A minibinder on the helical face of an Oligoflexus phage tail protein

The surface that the binder covers on this Oligoflexus phage tail protein is built mostly of helices. Leucine, isoleucine and valine side chains form a nonpolar strip, bordered by lysine, arginine and acidic residues. The binder, 64 residues long, lays its first and third helices against it.

Target sequence: MIEAAIRNVFPEFDVKPVLNVRLRTDPEIQEAILWEYGLIELLPYAVKPETLRTEALEFIRTRGTLHSIRMALRWVGFPKIEFSRLSWYEYEVDPGEIPTDLQIDAIKAALAVSVQARGQLRRIYHEDFEVKYG

Starting binder sequence: SKLWYYIRKIFLEPLHEVLEFNGIEYTKEIAEQVEDFFEEAKESKSIDEATDRFVDFLKEILNQ

The two are predicted to dock like this:
Amino acid sequence: MIEAAIRNVFPEFDVKPVLNVRLRTDPEIQEAILWEYGLIELLPYAVKPETLRTEALEFIRTRGTLHSIRMALRWVGFPKIEFSRLSWYEYEVDPGEIPTDLQIDAIKAALAVSVQARGQLRRIYHEDFEVKYG
Amino acid sequence: SKLWYYIRKIFLEPLHEVLEFNGIEYTKEIAEQVEDFFEEAKESKSIDEATDRFVDFLKEILNQ
Repeated sequence: MIEAAIRNVFPEFDVKPVLNVRLRTDPEIQEAILWEYGLIELLPYAVKPETLRTEALEFIRTRGTLHSIRMALRWVGFPKIEFSRLSWYEYEVDPGEIPTDLQIDAIKAALAVSVQARGQLRRIYHEDFEVKYG
Repeated sequence: SKLWYYIRKIFLEPLHEVLEFNGIEYTKEIAEQVEDFFEEAKESKSIDEATDRFVDFLKEILNQ
């Protein structure tokens, strides 16, 4: 075959899993993602900052979906939430417990990075507790 | 952006290792292909897409 002198051998090991591990765990990659996508502002609210750092890539890949919304709210301490779409541009959130004022700030910060710009938060509620917006 | 600077750094090391393992010299022509790859990879919609492009790029280099 005329290509006998052409090396067509890709290394027998799979380079892709090694690259993905480095991209997920490299501290400089993690930090660059936080800054580029505005997650650095959410970090002070995170219950476990390292979890946010390691999950940031998956969050960006799924941004705007319910999965990403649940992920961001879990980062700030609300792992069991209920997200309800009232219309194409309005929603409300039950964080699963009555939040403190500081926790409300955290919930709003998490929603700001995870929900698309068209979505307006109408209320945060749990049982008889509620805070309404506009 | 700083994100692409670090991605480039992570990709270049395996590139050089693969070339060295296969006895391929890092020529001016290869360096130009690498620069073109990184300019195009910035158009990727995700880091995973950029990684897939890089693996395909390695295969192309090895089949020259």

Nothing here is measured: both the structures and the outcomes are computed predictions. Each mutant is made from the best design so far, called the reference, and compared with it. Target residues are labelled as such, and all others belong to the binder.

The first mutant has leucine in place of Lys2, glutamate in place of Phe21 and threonine in place of Val55: predicted binding deteriorates versus the starting design. Lys2 and Val55 only graze target Ala32 and Lys16 respectively, and Phe21 has no regular partner. The mutant cannot be placed reliably, so the cause is unclear.

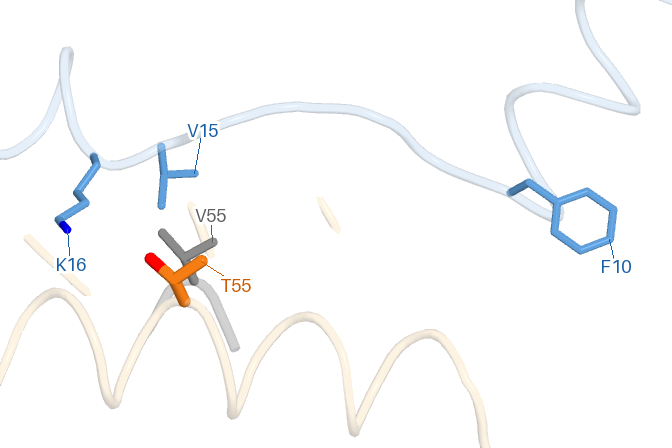
Threonine (orange) in place of Val55 (gray), with target Phe10, Val15 and Lys16 (blue). The close-ups each come from a single predicted structure, whose polar contacts are dashed; only those that persist from model to model count as bonds in the text.

Bearing isoleucine in place of Pro14, glutamine in place of Thr51 and threonine in place of Val55, the binder is predicted to bind more strongly. Ile14 rests against target Leu19, which proline hardly reaches, and removing proline may also steady the first helix. In the third helix, Gln51 keeps target Leu19, adds target Leu23 and hydrogen-bonds to target Asn20 and Arg61, while Thr55 meets target Val15. The credit cannot be divided, and all three pass into the new reference.

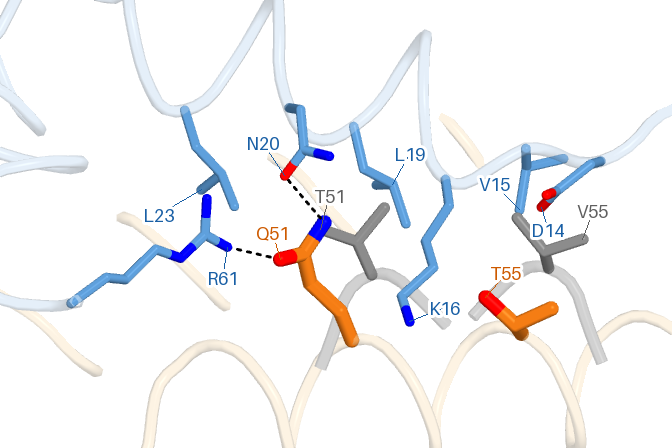
Glutamine in place of Thr51 and threonine in place of Val55, with target Val15, Leu19, Asn20 and Arg61.

Leucine in place of Ile14, together with valine in place of Gln51, is likely beneficial for binding. Position 14 stays on target Leu19. Val51 gives up the glutamine's hydrogen bonds and lies against target Lys16 and Leu19, while Ile7 and Ile10 settle on target Leu23. Glu17 takes over from Glu13 in pairing with target Arg22. Nonpolar fit may matter more here than those hydrogen bonds. This mutant becomes the reference.

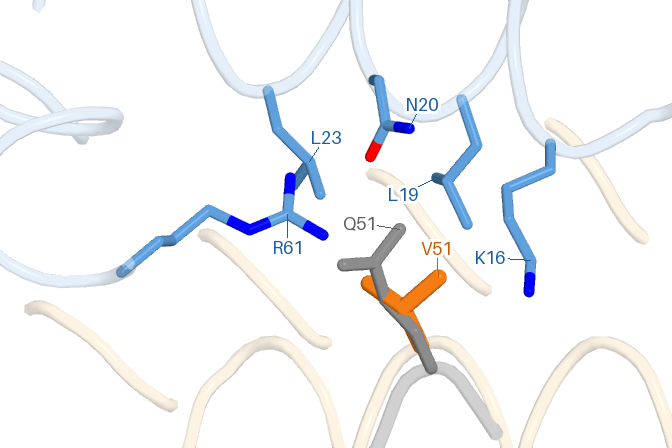
Valine in place of Gln51, with target Lys16, Leu19, Asn20 and Arg61.

Once tryptophan stands in place of Asp52, affinity is expected to be lower. The aspartate forms a salt bridge from the third helix to target Lys16, whereas the uncharged ring finds no lasting partner. Losing that charge pair probably accounts for the decline, and Asp52 stays.

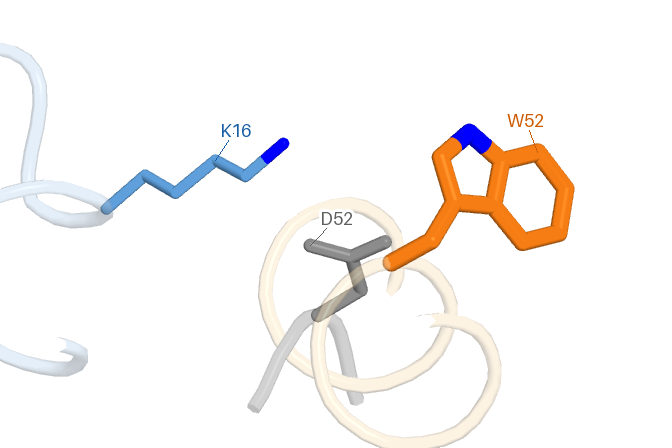
Tryptophan in place of Asp52, with target Lys16.

With aspartate in place of Ser1, phenylalanine in place of Val18 and leucine in place of Phe54, the binder's modelled hold loosens greatly. Ser1 and Val18 merely brush the target, but Phe54 bears on target Leu19 in the nonpolar strip. No dependable complex emerges to show which replacement does the harm.

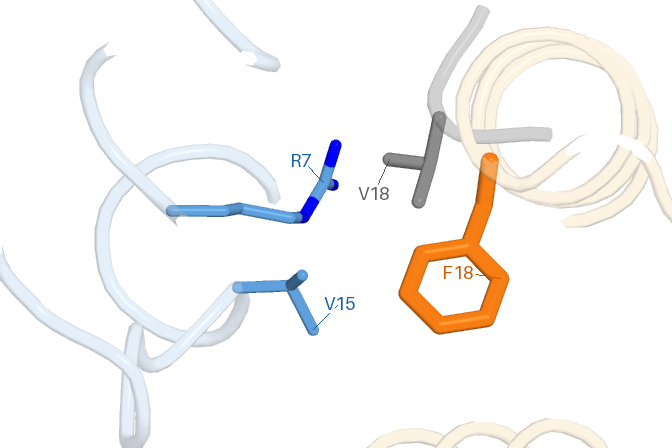
Phenylalanine in place of Val18, with target Arg7 and Val15.

Lysine in place of Leu3, phenylalanine in place of Tyr6 and methionine in place of Leu14: computed binding deteriorates sharply. In the reference, Leu3 contacts target Ala32 and Ile33, and Tyr6 covers target Glu28 and Ile29. The mutant's placement is uncertain, though a charge at position 3 would plausibly suit those nonpolar partners poorly.

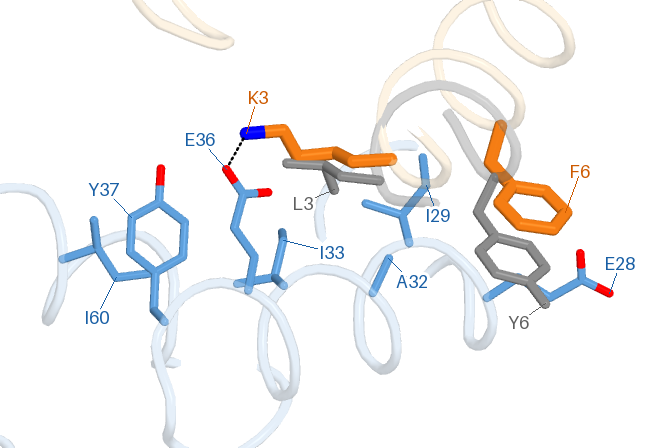
Lysine in place of Leu3 and phenylalanine in place of Tyr6, with target Glu28, Ile29, Ala32 and Ile33.

Bearing tyrosine in place of each of Leu3, Leu14 and Leu58, the binder is predicted to bind far less strongly. Between them, these leucines touch target Ala32, Ile33, Leu19 and Val15. Larger rings with polar tips may crowd such sites, but there is no trustworthy structure to confirm it.

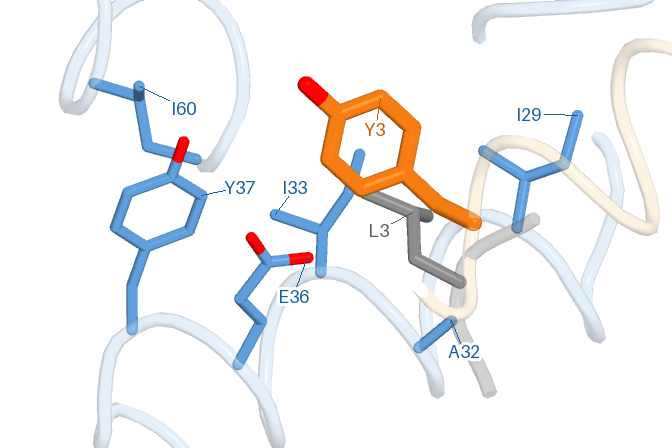
Tyrosine in place of Leu3, with target Ala32, Ile33 and Glu36.

The combination of methionine in place of Leu3, alanine in place of Tyr6 and methionine in place of Leu14 is likely detrimental to binding. Met3 reaches target Ile33, Glu36 and Ile60, Ala6 keeps the tyrosine's partners, and Met14 spreads over target Val18, Leu19 and Arg22. Leu58, however, leaves target Val15. The wider reach may not repay the missing ring and the cost of ordering flexible methionines.

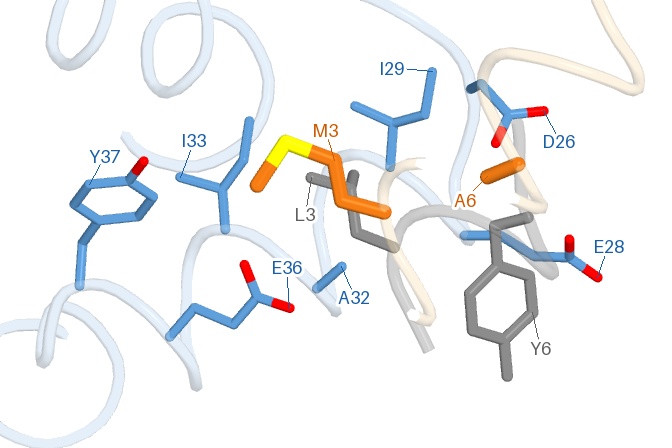
Methionine in place of Leu3 and alanine in place of Tyr6, with target Glu28, Ile29, Ile33 and Glu36.

Once the sequence has phenylalanine in place of Leu3, leucine in place of Tyr6 and tryptophan in place of Ile7, predicted affinity is much lower. The original trio seats the start of the first helix, with Ile7 on target Leu23. The new contacts are unresolved, so a mismatch of shape is only a conjecture.

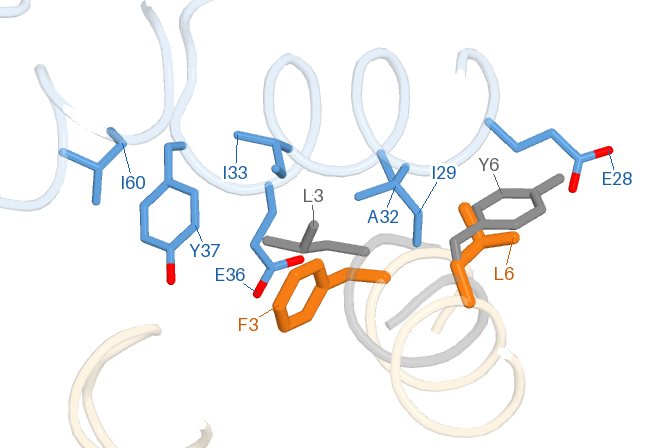
Phenylalanine in place of Leu3 and leucine in place of Tyr6, with target Glu28, Ile29, Ala32 and Ile33.

With leucine in place of Phe54 as the only replacement, the computed hold loosens. Leucine still touches target Leu19, and Lys9 gains a salt bridge to target Glu28, so the contacts alone do not explain the loss. The larger ring presumably fills this space better, and Phe54 is retained.

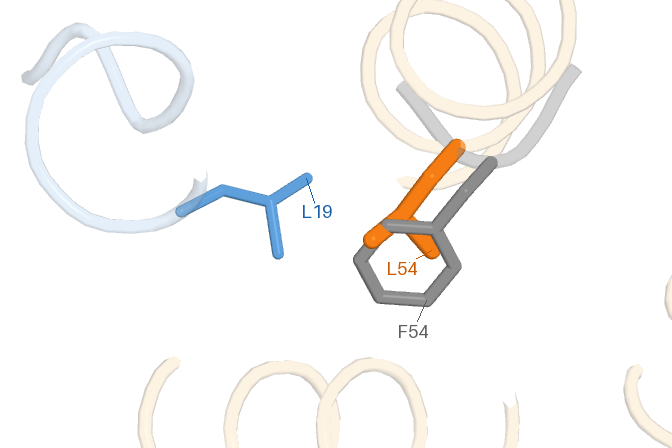
Leucine in place of Phe54, with target Leu19.

Aspartate in place of Ile7, with phenylalanine in place of both Leu14 and Ile47: predicted binding deteriorates severely. In the reference, Ile7 meets target Leu23, Leu14 meets target Leu19, and Ile47 sits against target Leu57, Ile60 and Arg61. The mutant has no well-defined bound position. Burying a carboxylate against leucine could be costly, as could either added ring.

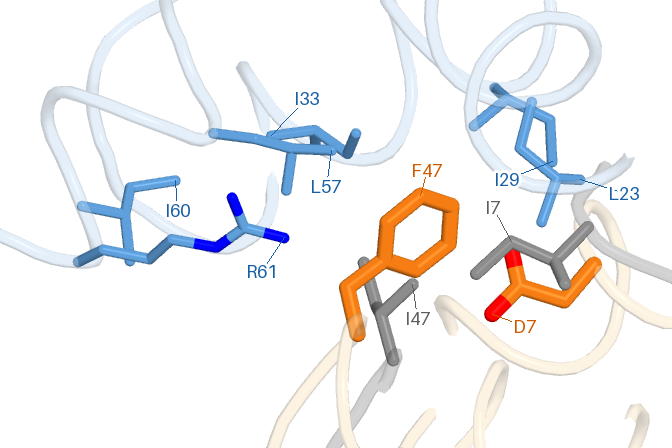
Phenylalanine in place of Ile47 and aspartate in place of Ile7, with target Leu23, Leu57, Ile60 and Arg61.

Bearing tyrosine in place of Ile10, the binder is expected to bind much less strongly. The isoleucine projects from the first helix onto target Leu23, and this replacement alone leaves the complex without a reliable arrangement. The site seems to lack room for a long, rigid ring.

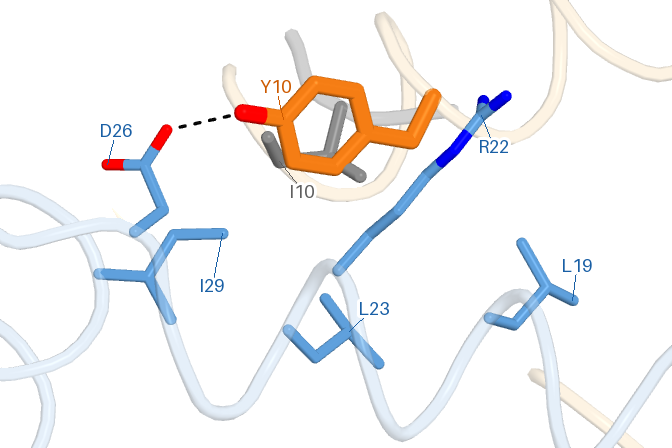
Tyrosine in place of Ile10, with target Arg22, Leu23, Asp26 and Ile29.

Phenylalanine in place of both Leu14 and Val51 is likely very detrimental to binding. Both rings keep the old partners, with Phe14 adding target Phe13, Val15 and Val18, and Phe51 adding target Asn20 and Leu23. Yet Ile7, Phe11 and Leu58 lose target Leu23, Leu19 and Val15 respectively, which suggests that the added bulk props the helices away from the strip.

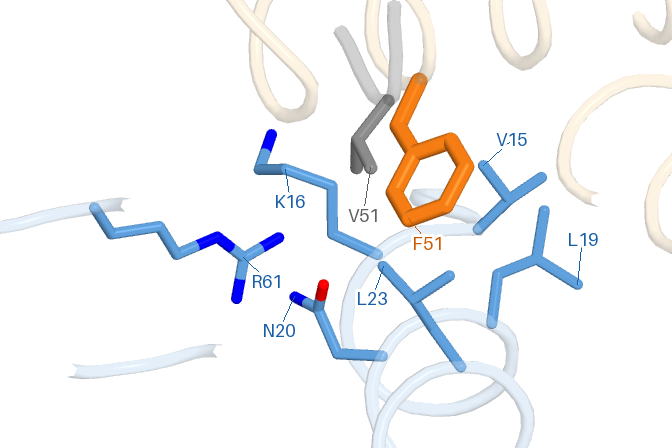
Phenylalanine in place of Val51, with target Lys16, Leu19, Asn20 and Leu23.

Once the binder has isoleucine in place of Leu14, glutamate in place of Phe21 and serine in place of Ala41, computed affinity is higher. Position 14 shifts from target Leu19 to target Arg22, which also regains its salt bridge with Glu13, while Ile47 loses target Leu57. Neither Glu21 nor Ser41, in the second helix, engages the target consistently. Better contact with the arginine may help, although no replacement is isolated. All three enter the reference.

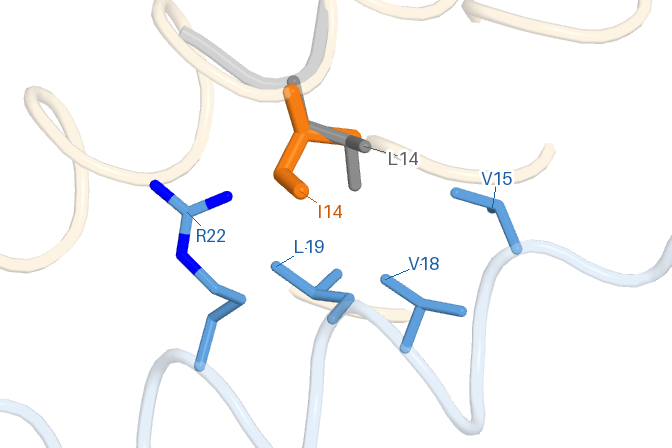
Isoleucine in place of Leu14, with target Val18, Leu19 and Arg22.

With leucine in place of Lys2, the predicted hold is essentially unchanged. A backbone hydrogen bond to target Glu36 disappears, and Ile10 picks up target Asp26. That bond at the helix tip appears to be minor or readily offset. The reference keeps Lys2.

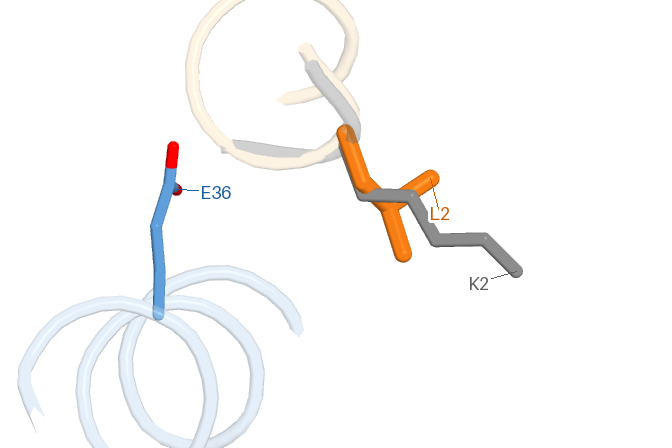
Leucine in place of Lys2, with target Glu36.

Alanine in place of Phe54: modelled binding deteriorates steeply versus the reference. The methyl group scarcely reaches target Leu19, and Phe11 loses that residue too. Ile47 and Thr55 also part from target Arg61 and Lys16. The decline from phenylalanine through leucine to alanine suggests that volume here supports the surrounding interface.

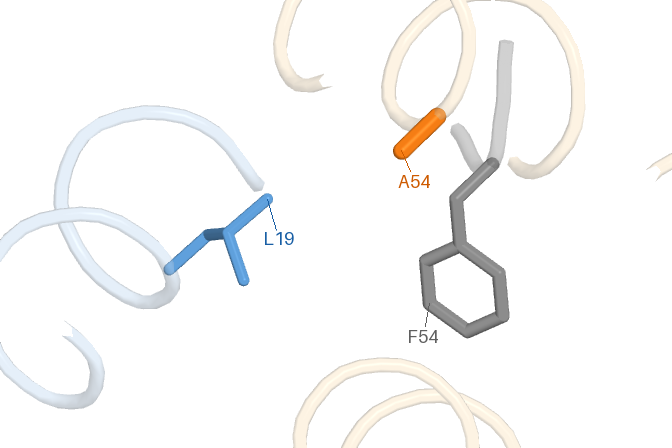
Alanine in place of Phe54, with target Leu19.

Bearing leucine in place of Ile7, the binder is predicted to bind far more weakly. Leu7 keeps target Leu23 and adds target Ile29, but Leu3 loses target Ile29 and Ile33, and Lys2 loses its bond to target Glu36. As the two side chains are isomers, the position of the branch probably governs how this end of the helix sits.

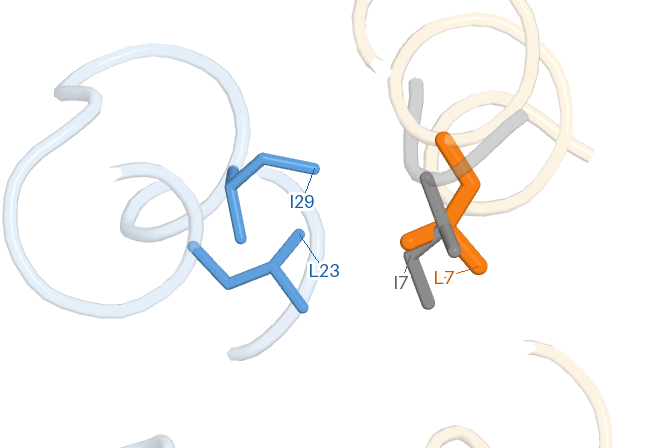
Leucine in place of Ile7, with target Leu23 and Ile29.

Lysine in place of Leu12 is likely beneficial for binding relative to the reference. Neither residue makes sustained contact with the target, so the interface offers no explanation. Lysine may simply suit an outward-facing position on the first helix, and it is carried forward.

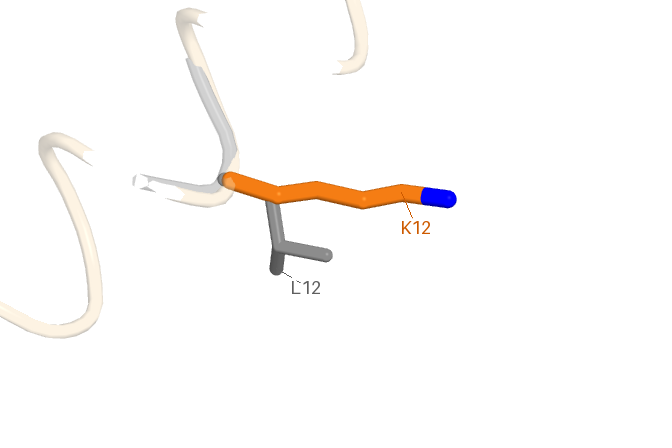
Lysine in place of Leu12, with no target residue near enough to show.

Once the sequence has glutamine in place of Lys2, glutamate in place of Tyr6 and serine in place of Ile10, expected affinity is lower. Gln2 preserves the backbone bond to target Glu36, but Glu6 brings a like charge close to target Glu28. Ser10 only skims target Leu23 and Asp26, and Ile7 loses target Leu23. Repulsion and thinner nonpolar cover may both contribute, and the reference stands.

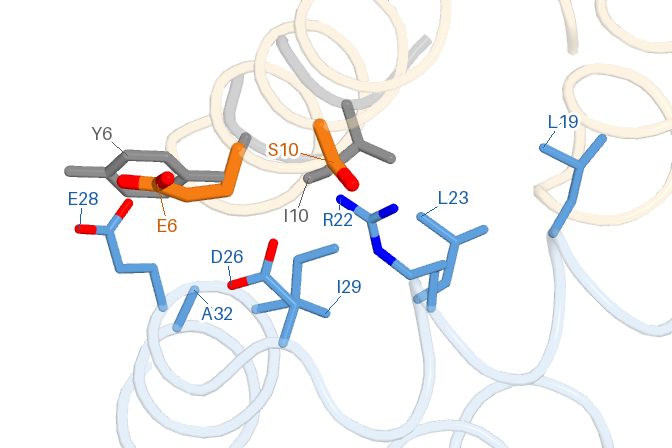
Serine in place of Ile10 and glutamate in place of Tyr6, with target Leu23, Asp26, Glu28 and Ile29.

The best design overall differs from the start by Lys12, Ile14, Glu21, Ser41, Val51 and Thr55. Its predicted binding is far better, and its interface is modelled with confidence.

Final binder sequence: SKLWYYIRKIFKEILHEVLEENGIEYTKEIAEQVEDFFEESKESKSIDEAVDRFTDFLKEILNQ

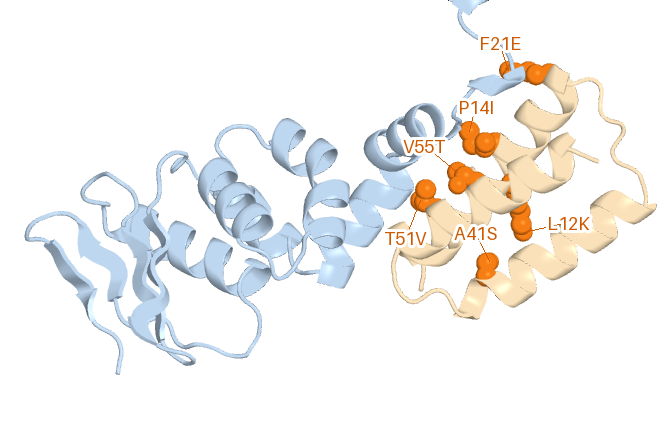
The final complex, with the target pale blue, the binder pale orange and side chains that differ from the start as orange spheres.

The predictions favor a close nonpolar fit around target Leu19 and Leu23. Single replacements give the clearest evidence, supporting the branching of Ile7, the compactness of Ile10 and the large ring of Phe54. Combined replacements point less firmly to moderate aliphatic side chains at positions 3, 14, 47, 51 and 58, and to tyrosine at position 6. Phe11 and Thr55 complete the cover. At the rim, acidic residues face basic ones: Glu17 pairs with target Arg22, Asp48 with target Arg61, and Asp52 with target Lys16, though only Asp52 is tested.

The predictions disfavor shrinking Phe54 or giving up Asp52 for a bulky neutral residue. With less certainty, they also count against charge at positions 3 and 7, an acid beside target Glu28, and aromatic rings at the aliphatic sites. On this surface, a side chain that gains contacts of its own can cost its neighbors theirs.